# Reading a minibinder's interface with a phage-associated protein

The target is a phage-associated protein from Ligilactobacillus salivarius.

Target sequence: MIYIFFYNKETFKYIGADTIADDTQVPANATLVEPVDENGVGLYDPAWNTETQTWTGISESEWLKKHGVVEEPSLEQKLQAKQTVLIAGLAKDVKTLQGAVKTLVMQNAMNAKGDK

Starting minibinder sequence: SRVRIPGDFRADGEDGRMYLHFRGGFFRMKVEEDSLYVFKNGRWEAYDISTMTPEELYEILRRR

This is the structural model for those sequences.
Amino acid sequence: MIYIFFYNKETFKYIGADTIADDTQVPANATLVEPVDENGVGLYDPAWNTETQTWTGISESEWLKKHGVVEEPSLEQKLQAKQTVLIAGLAKDVKTLQGAVKTLVMQNAMNAKGDK
Amino acid sequence: SRVRIPGDFRADGEDGRMYLHFRGGFFRMKVEEDSLYVFKNGRWEAYDISTMTPEELYEILRRR
């Protein structure tokens, strides 16, 4: 699996990430390039530049100037934070279960070899 | 085909990587063991998943 990053076909603004199989062709409105700066820090308001094949963005301070001081999180932002915490917890649990399954598989393989 | 709202993200558990578009900003995150890592200020910062609340995550992403 490889990660791809989608942009809007008309505005070129970043709209989301997805995964595809390693041998799948990248969709026309997607790129393998992460919307980050030279230090790996995520960009604000990322936009794809098809001429340079890079993301452009603005600083956090510039973004805050445009959008003002944040008071209370919106209902949507609260939901998104909740979903992110839930997904992080699930990712942790999946990793734990995968480790336990791997241990059981190794144990069974050793037992089967011993029986023969 | 889907309407995207600021803060859309995609996560999978394959290597623990998560990407979040939150309040106009793109955030790289990952899950390793009991920690959620968020890349900010040029480094990975770790937060304990077992005690993290949605409100705490919001504040982490809002304040750099």

All structures and binding changes here come from computation, and none has been measured.

## The binder's helix and nearby loops

Suppose L57N were present. Would the design become a poorer binder? Yes, it is predicted to be poorer. In the binder's helix, Leu57 rests against the target's Thr84 and Val85. Asn57 only grazes the target's Leu79 and Lys82, and the binder docks differently. A polar amide is probably a poor match for the methyl groups that leucine covers. The starting design remains the parent sequence, the best so far, on which the next step builds.

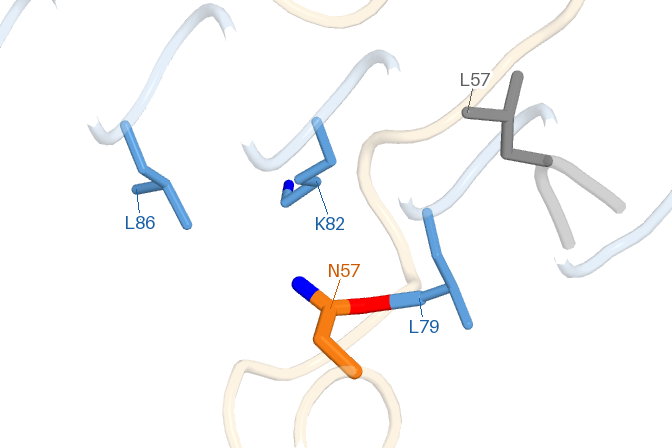
L57N near target Leu79, Lys82 and Leu86, with the old binder laid onto the new pose, the old side chain in gray, the new one in orange and target residues in blue. These views use one predicted model apiece and draw its polar contacts as dashes; some don't hold up in repeat predictions, and the text doesn't count them.

What does A11L/R62D/R64V do to target engagement? The model expects it to weaken. In the parent sequence, Arg62 hydrogen-bonds to the backbone of target Val70, Ala11 brushes target Ile87, and Arg64 lies loosely by target Val41, Gly42, Tyr44 and Glu60. The variant cannot be placed reliably on the target. Losing positive charge near a glutamate may matter, but no single substitution can be blamed, and none is kept.

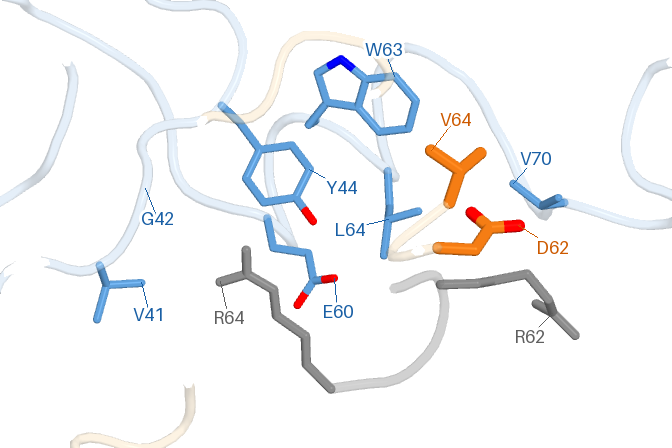
R64V and R62D, with the variant laid onto the earlier pose, beside target Tyr44, Glu60, Trp63 and Val70.

Is I49L deleterious to binding? No, it is predicted to be neutral. In this binder loop, isoleucine and leucine both lie against the target's Ala88 and Lys92, which suggests that either branching pattern fits. The parent sequence keeps Ile49.

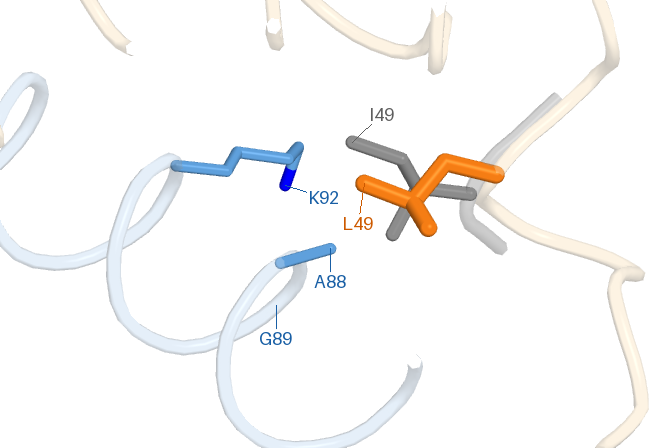
I49L beside target Ala88, Gly89 and Lys92.

## The binder's central strands

True or false: the Y19L variant and the parent sequence bind about equally? False; the variant is computed to bind worse. Tyr19, on the binder's third strand, nestles among the target's Tyr3, Phe5 and Ala17 and hydrogen-bonds to its Glu34. With leucine, the model finds no convincing arrangement. The site seems to need more than a greasy side chain, perhaps both the ring and its hydroxyl, and Tyr19 stays.

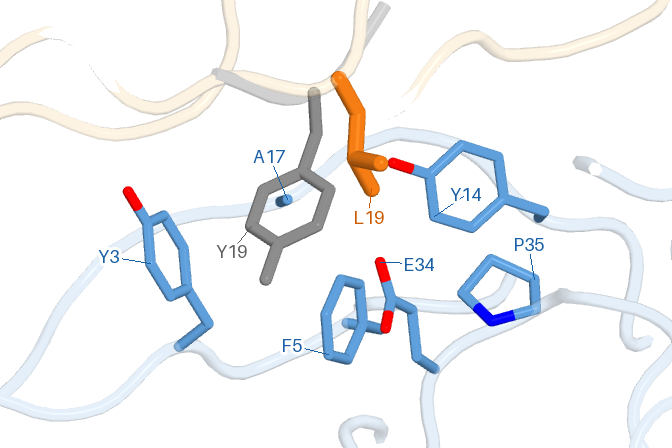
Y19L among target Tyr3, Phe5, Ala17 and Glu34.

Suppose G25N were introduced. What would happen to binding? Little change is expected. Gly25, on the binder's fourth strand, hardly reaches the target's Leu43 and Tyr44. Asparagine leans on target Tyr44 and Trp63, while binder Arg23 gains backbone-mediated hydrogen bonds with target Trp63 and Gly68. The contacts do not explain why this brings no benefit, and the substitution is not carried forward.

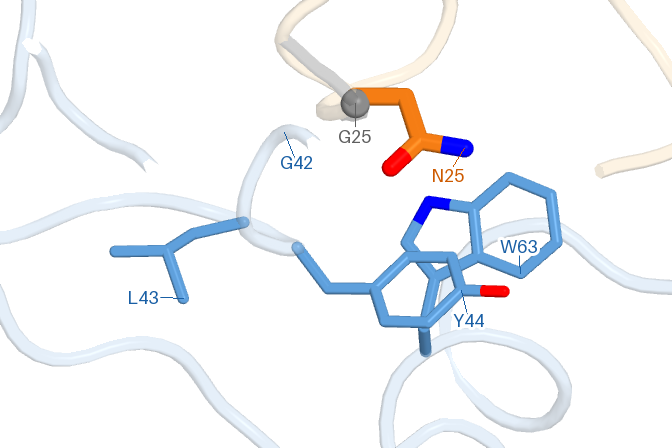
G25N beside target Leu43, Tyr44 and Trp63.

Is the R10F variant a stronger or weaker binder than the parent sequence? Stronger, by prediction. Arg10, on the binder's second strand, lies across the target's Ala17 and Asp18 and forms a salt bridge with the aspartate. Phenylalanine gives up that bridge but touches both residues and also reaches target Tyr3 and Thr19. Nearby, binder Arg2 gains a hydrogen bond to target Thr19, and binder Arg4 meets target Asp18. A flat ring covering these target strands is plausibly worth more than the charge pair. R10F joins the parent sequence.

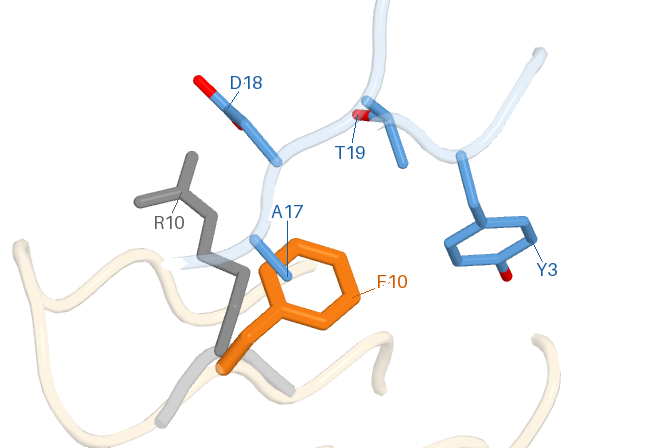
R10F against target Tyr3, Ala17, Asp18 and Thr19.

With F9L next door, would the design become a poorer binder? No, the model makes it a better one. Binder Phe9 contacts Thr84 and Ile87 on a target helix. Leucine keeps only Ile87, and binder Asp12 stops packing against target Tyr3. Lost contacts do not account for a gain, though the smaller side chain may sit more comfortably against the helix. F9L is carried forward.

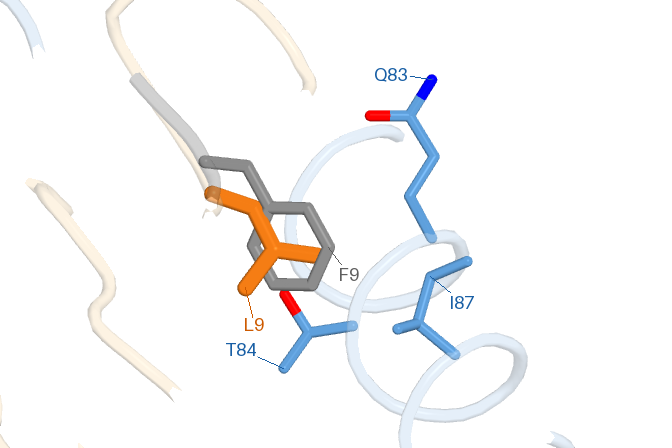
F9L beside target Gln83, Thr84 and Ile87.

What consequence does D12L have for engagement? It is predicted to weaken. Asp12, further along the same binder strand, hydrogen-bonds to target Tyr3, whereas leucine meets target Ala91. Its neighbors rearrange: binder Phe10 leaves target Tyr3 and Ala17 for Ile87, and binder Leu9 trades target Ile87 for Gly16. A new salt bridge from binder Arg2 to target Asp18 apparently does not compensate. Asp12 may help keep the strand aligned, and it is retained.

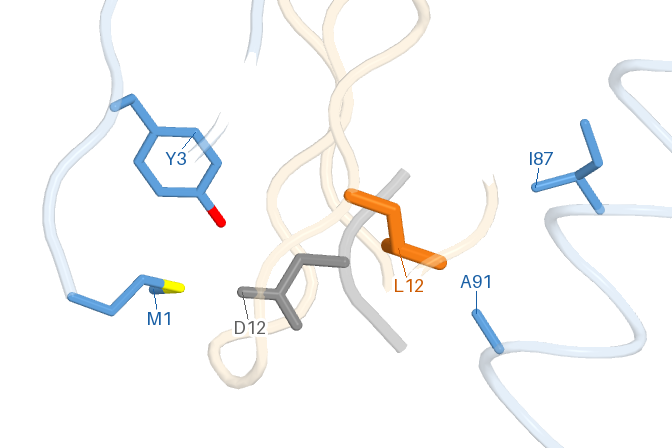
D12L with target Met1, Tyr3, Ile87 and Ala91.

Is F26I deleterious to binding? Yes, and the predicted loss is large. Phe26, on the binder's fourth strand, is surrounded by the target's Phe5, Tyr14, Pro35, Val36 and Gly42, and its backbone hydrogen-bonds to that of target Leu43. The isoleucine variant has no dependable docking position. Although hydrophobic, a shorter, branched side chain probably cannot fill this aromatic-lined pocket as a ring does. Phe26 stays.

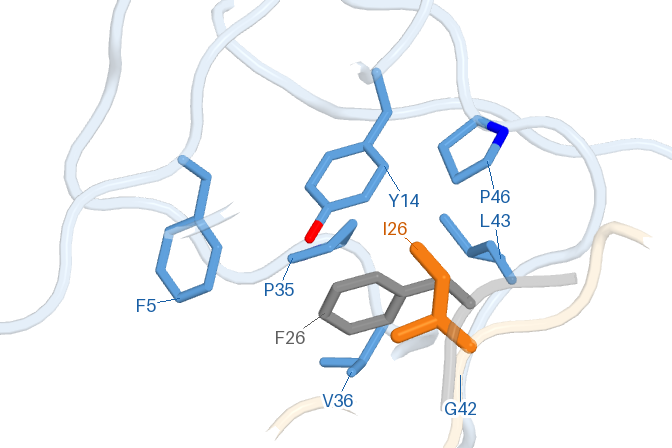
F26I among target Phe5, Tyr14, Pro35, Val36 and Leu43.

Is it true that the V3E/D15S/L20G variant binds about as well as the parent sequence? True, the two are modelled as about equal. Binder Val3 loses its contact with target Ile87, and binder Leu20 its faint one with target Thr84, when they are replaced. Ser15 preserves the binder loop's hydrogen bond to target Tyr3, while its backbone bond moves from target Lys95 to Lys92.

The whole binder shifts, losing the salt bridge from its Arg4 to target Asp18 but bringing its Leu9 onto target Ala81 and its Asp12 against target Tyr3. Such gains and losses may cancel. The parent sequence is unchanged.

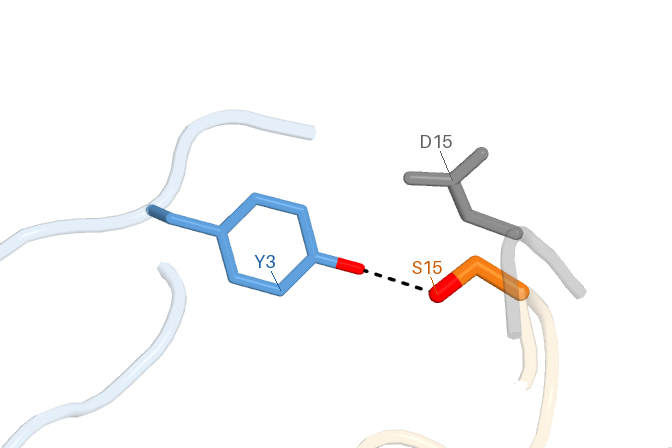
D15S beside target Tyr3.

What would happen to binding if R28F were introduced? It is expected to weaken sharply. Arg28, on the binder's fourth strand, forms a salt bridge with the target's Glu34, lies along its Val36 and hydrogen-bonds to the backbone of its Gly40. Phenylalanine can make neither polar interaction, a likely reason the model cannot settle on a complex. The same exchange that helps at binder position 10 is costly here, and Arg28 remains.

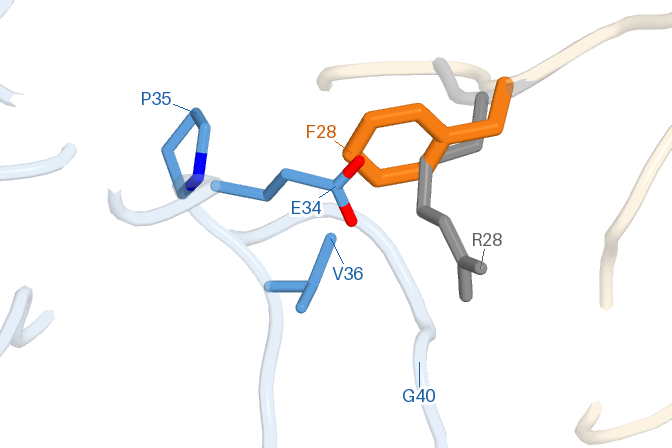
R28F near target Glu34, Pro35, Val36 and Gly40.

Is the D8E/M18A/R28E variant stronger or weaker than the parent sequence? Far weaker, according to the prediction. Before the change, binder Asp8 hydrogen-bonds to target Gln80 near the like-charged Glu76, and binder Met18 covers target Ile87 and Ala88. Afterward, no trustworthy placement emerges. Replacing binder Arg28 with an acid could repel target Glu34, which agrees with the previous step, but the other substitutions may contribute too. All are left behind.

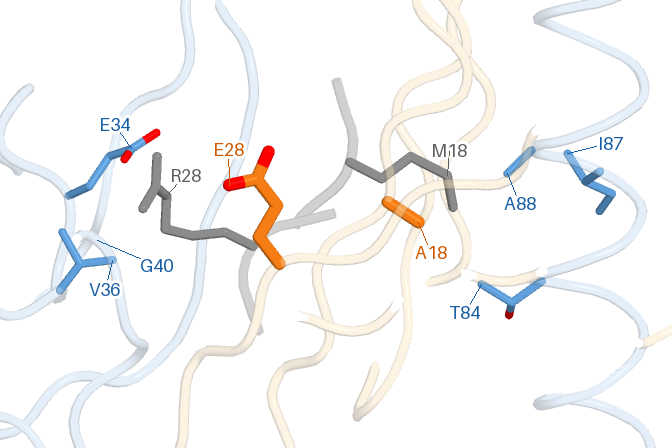
R28E and M18A with target Glu34, Val36, Gly40, Ile87 and Ala88.

## Along the target's long helix and the loop before it

Suppose R62N were present. Would binding be poorer? No, it is predicted to be about as good as before. In the current parent sequence, Arg62 of the binder's helix only skims the target's Glu60, Val69 and Val70, and asparagine just brushes Val70. There seems to be little to lose here. The parent sequence keeps its arginine.

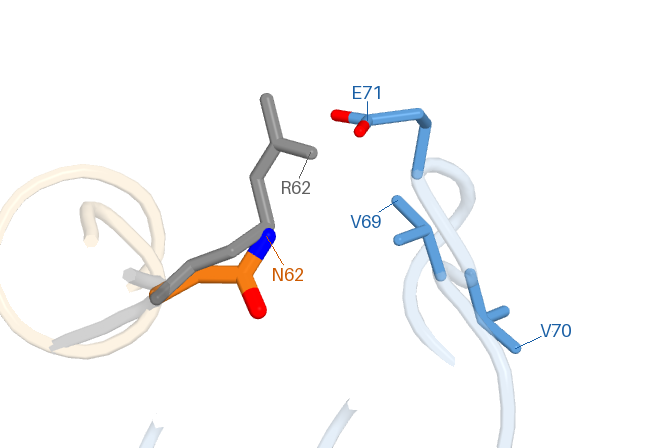
R62N near target Val69, Val70 and Glu71.

How does G13L affect target engagement? The model expects stronger engagement. Gly13, in a binder loop, makes only glancing contact with the target's Ala91, Val94 and Lys95. Leucine settles onto target Leu90, Ala91 and Val94, and binder Glu14 gains contact with target Gln98. The new side chain probably buries a hydrophobic patch of helix that glycine leaves open. G13L enters the parent sequence.

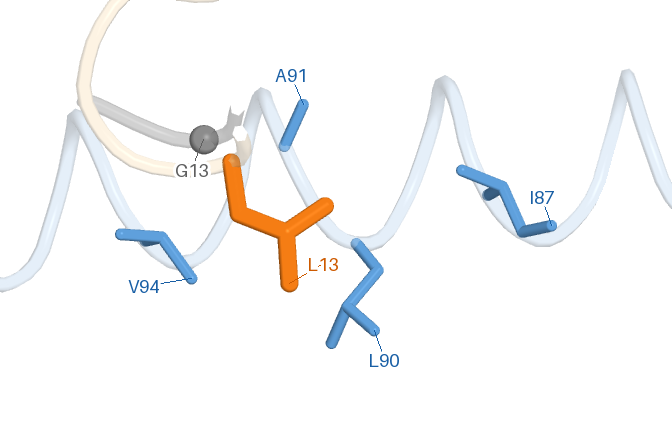
G13L beside target Ile87, Leu90, Ala91 and Val94.

Is D8L/D15S/G25R deleterious to binding? No, it is predicted to be advantageous. Binder Leu8 gives up aspartate's hydrogen bond to target Gln80 but lies against both Gln80 and Gln83. Binder Ser15 preserves the bonds to target Tyr3 and Lys95. Where glycine made little contact, binder Arg25 rests on target Tyr44 and hydrogen-bonds to the backbone of target Gly42.

Elsewhere, binder Leu20 gains target Thr84, binder Met18 loses target Ile87, and backbone-mediated bonds to target Ile15 and Gln80 disappear. Broader packing and less negative charge may both help, but the credit belongs to the set, which is carried forward together.

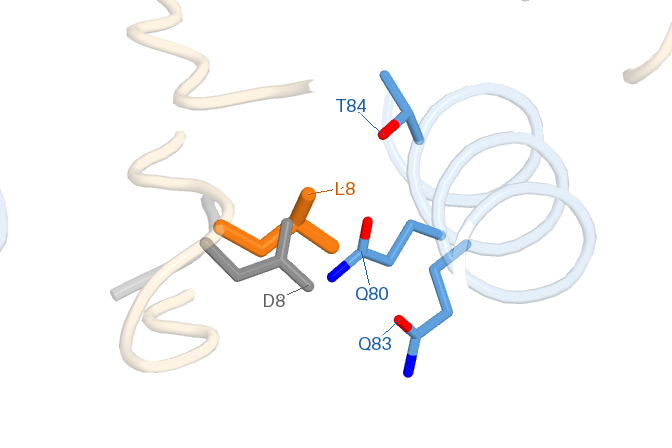
D8L beside target Gln80, Gln83 and Thr84.

True or false: the E59A variant and the parent sequence bind about equally? True, their computed binding is similar. Glu59, in the binder's helix, scarcely reaches target Glu71, and alanine makes no consistent contact. The position appears peripheral, and the substitution is not kept.

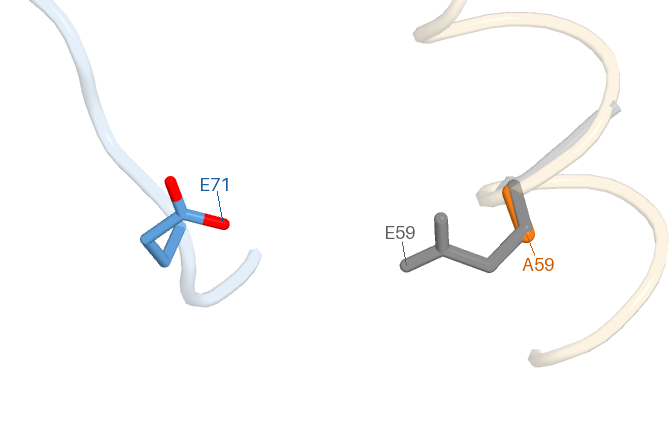
E59A near target Glu71.

## What this target wants from a binder

The best design overall carries D8L/F9L/R10F/G13L/D15S/G25R. It is predicted to bind far better than the start, with a confidently modelled interface.

Final sequence: SRVRIPGLLFADLESGRMYLHFRGRFFRMKVEEDSLYVFKNGRWEAYDISTMTPEELYEILRRR

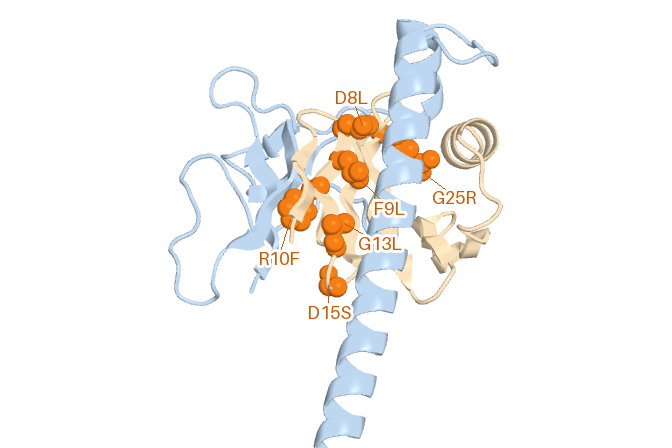
The whole final complex, with the target in pale blue, the binder in pale orange and the side chains that differ from the start as orange spheres.

The predictions favor aromatic rings against the target's strands and adjoining loops: binder Phe26 in the pocket by target Phe5 and Tyr14, binder Tyr19 within reach of target Glu34, and binder Phe10 over target Tyr3 and Ala17. Along the target's long helix they favor aliphatic side chains, with leucine at binder positions 9, 13 and 57, and either isoleucine or leucine at 49.

They also favor specific polar partners, namely binder Arg28 for target Glu34 and binder Asp12 for target Tyr3. Binder Leu8, Ser15 and Arg25 are supported only as a group, while the single substitutions at binder positions 59 and 62 make little difference.

Above all, the predictions argue against losing the binder's ring at 26 or its arginine at 28. They also disfavor leucine at 12 or 19 and asparagine at 57. Added hydrophobic bulk appears to help where it covers a matching surface, and to hurt where it displaces a polar contact that holds the binder in place.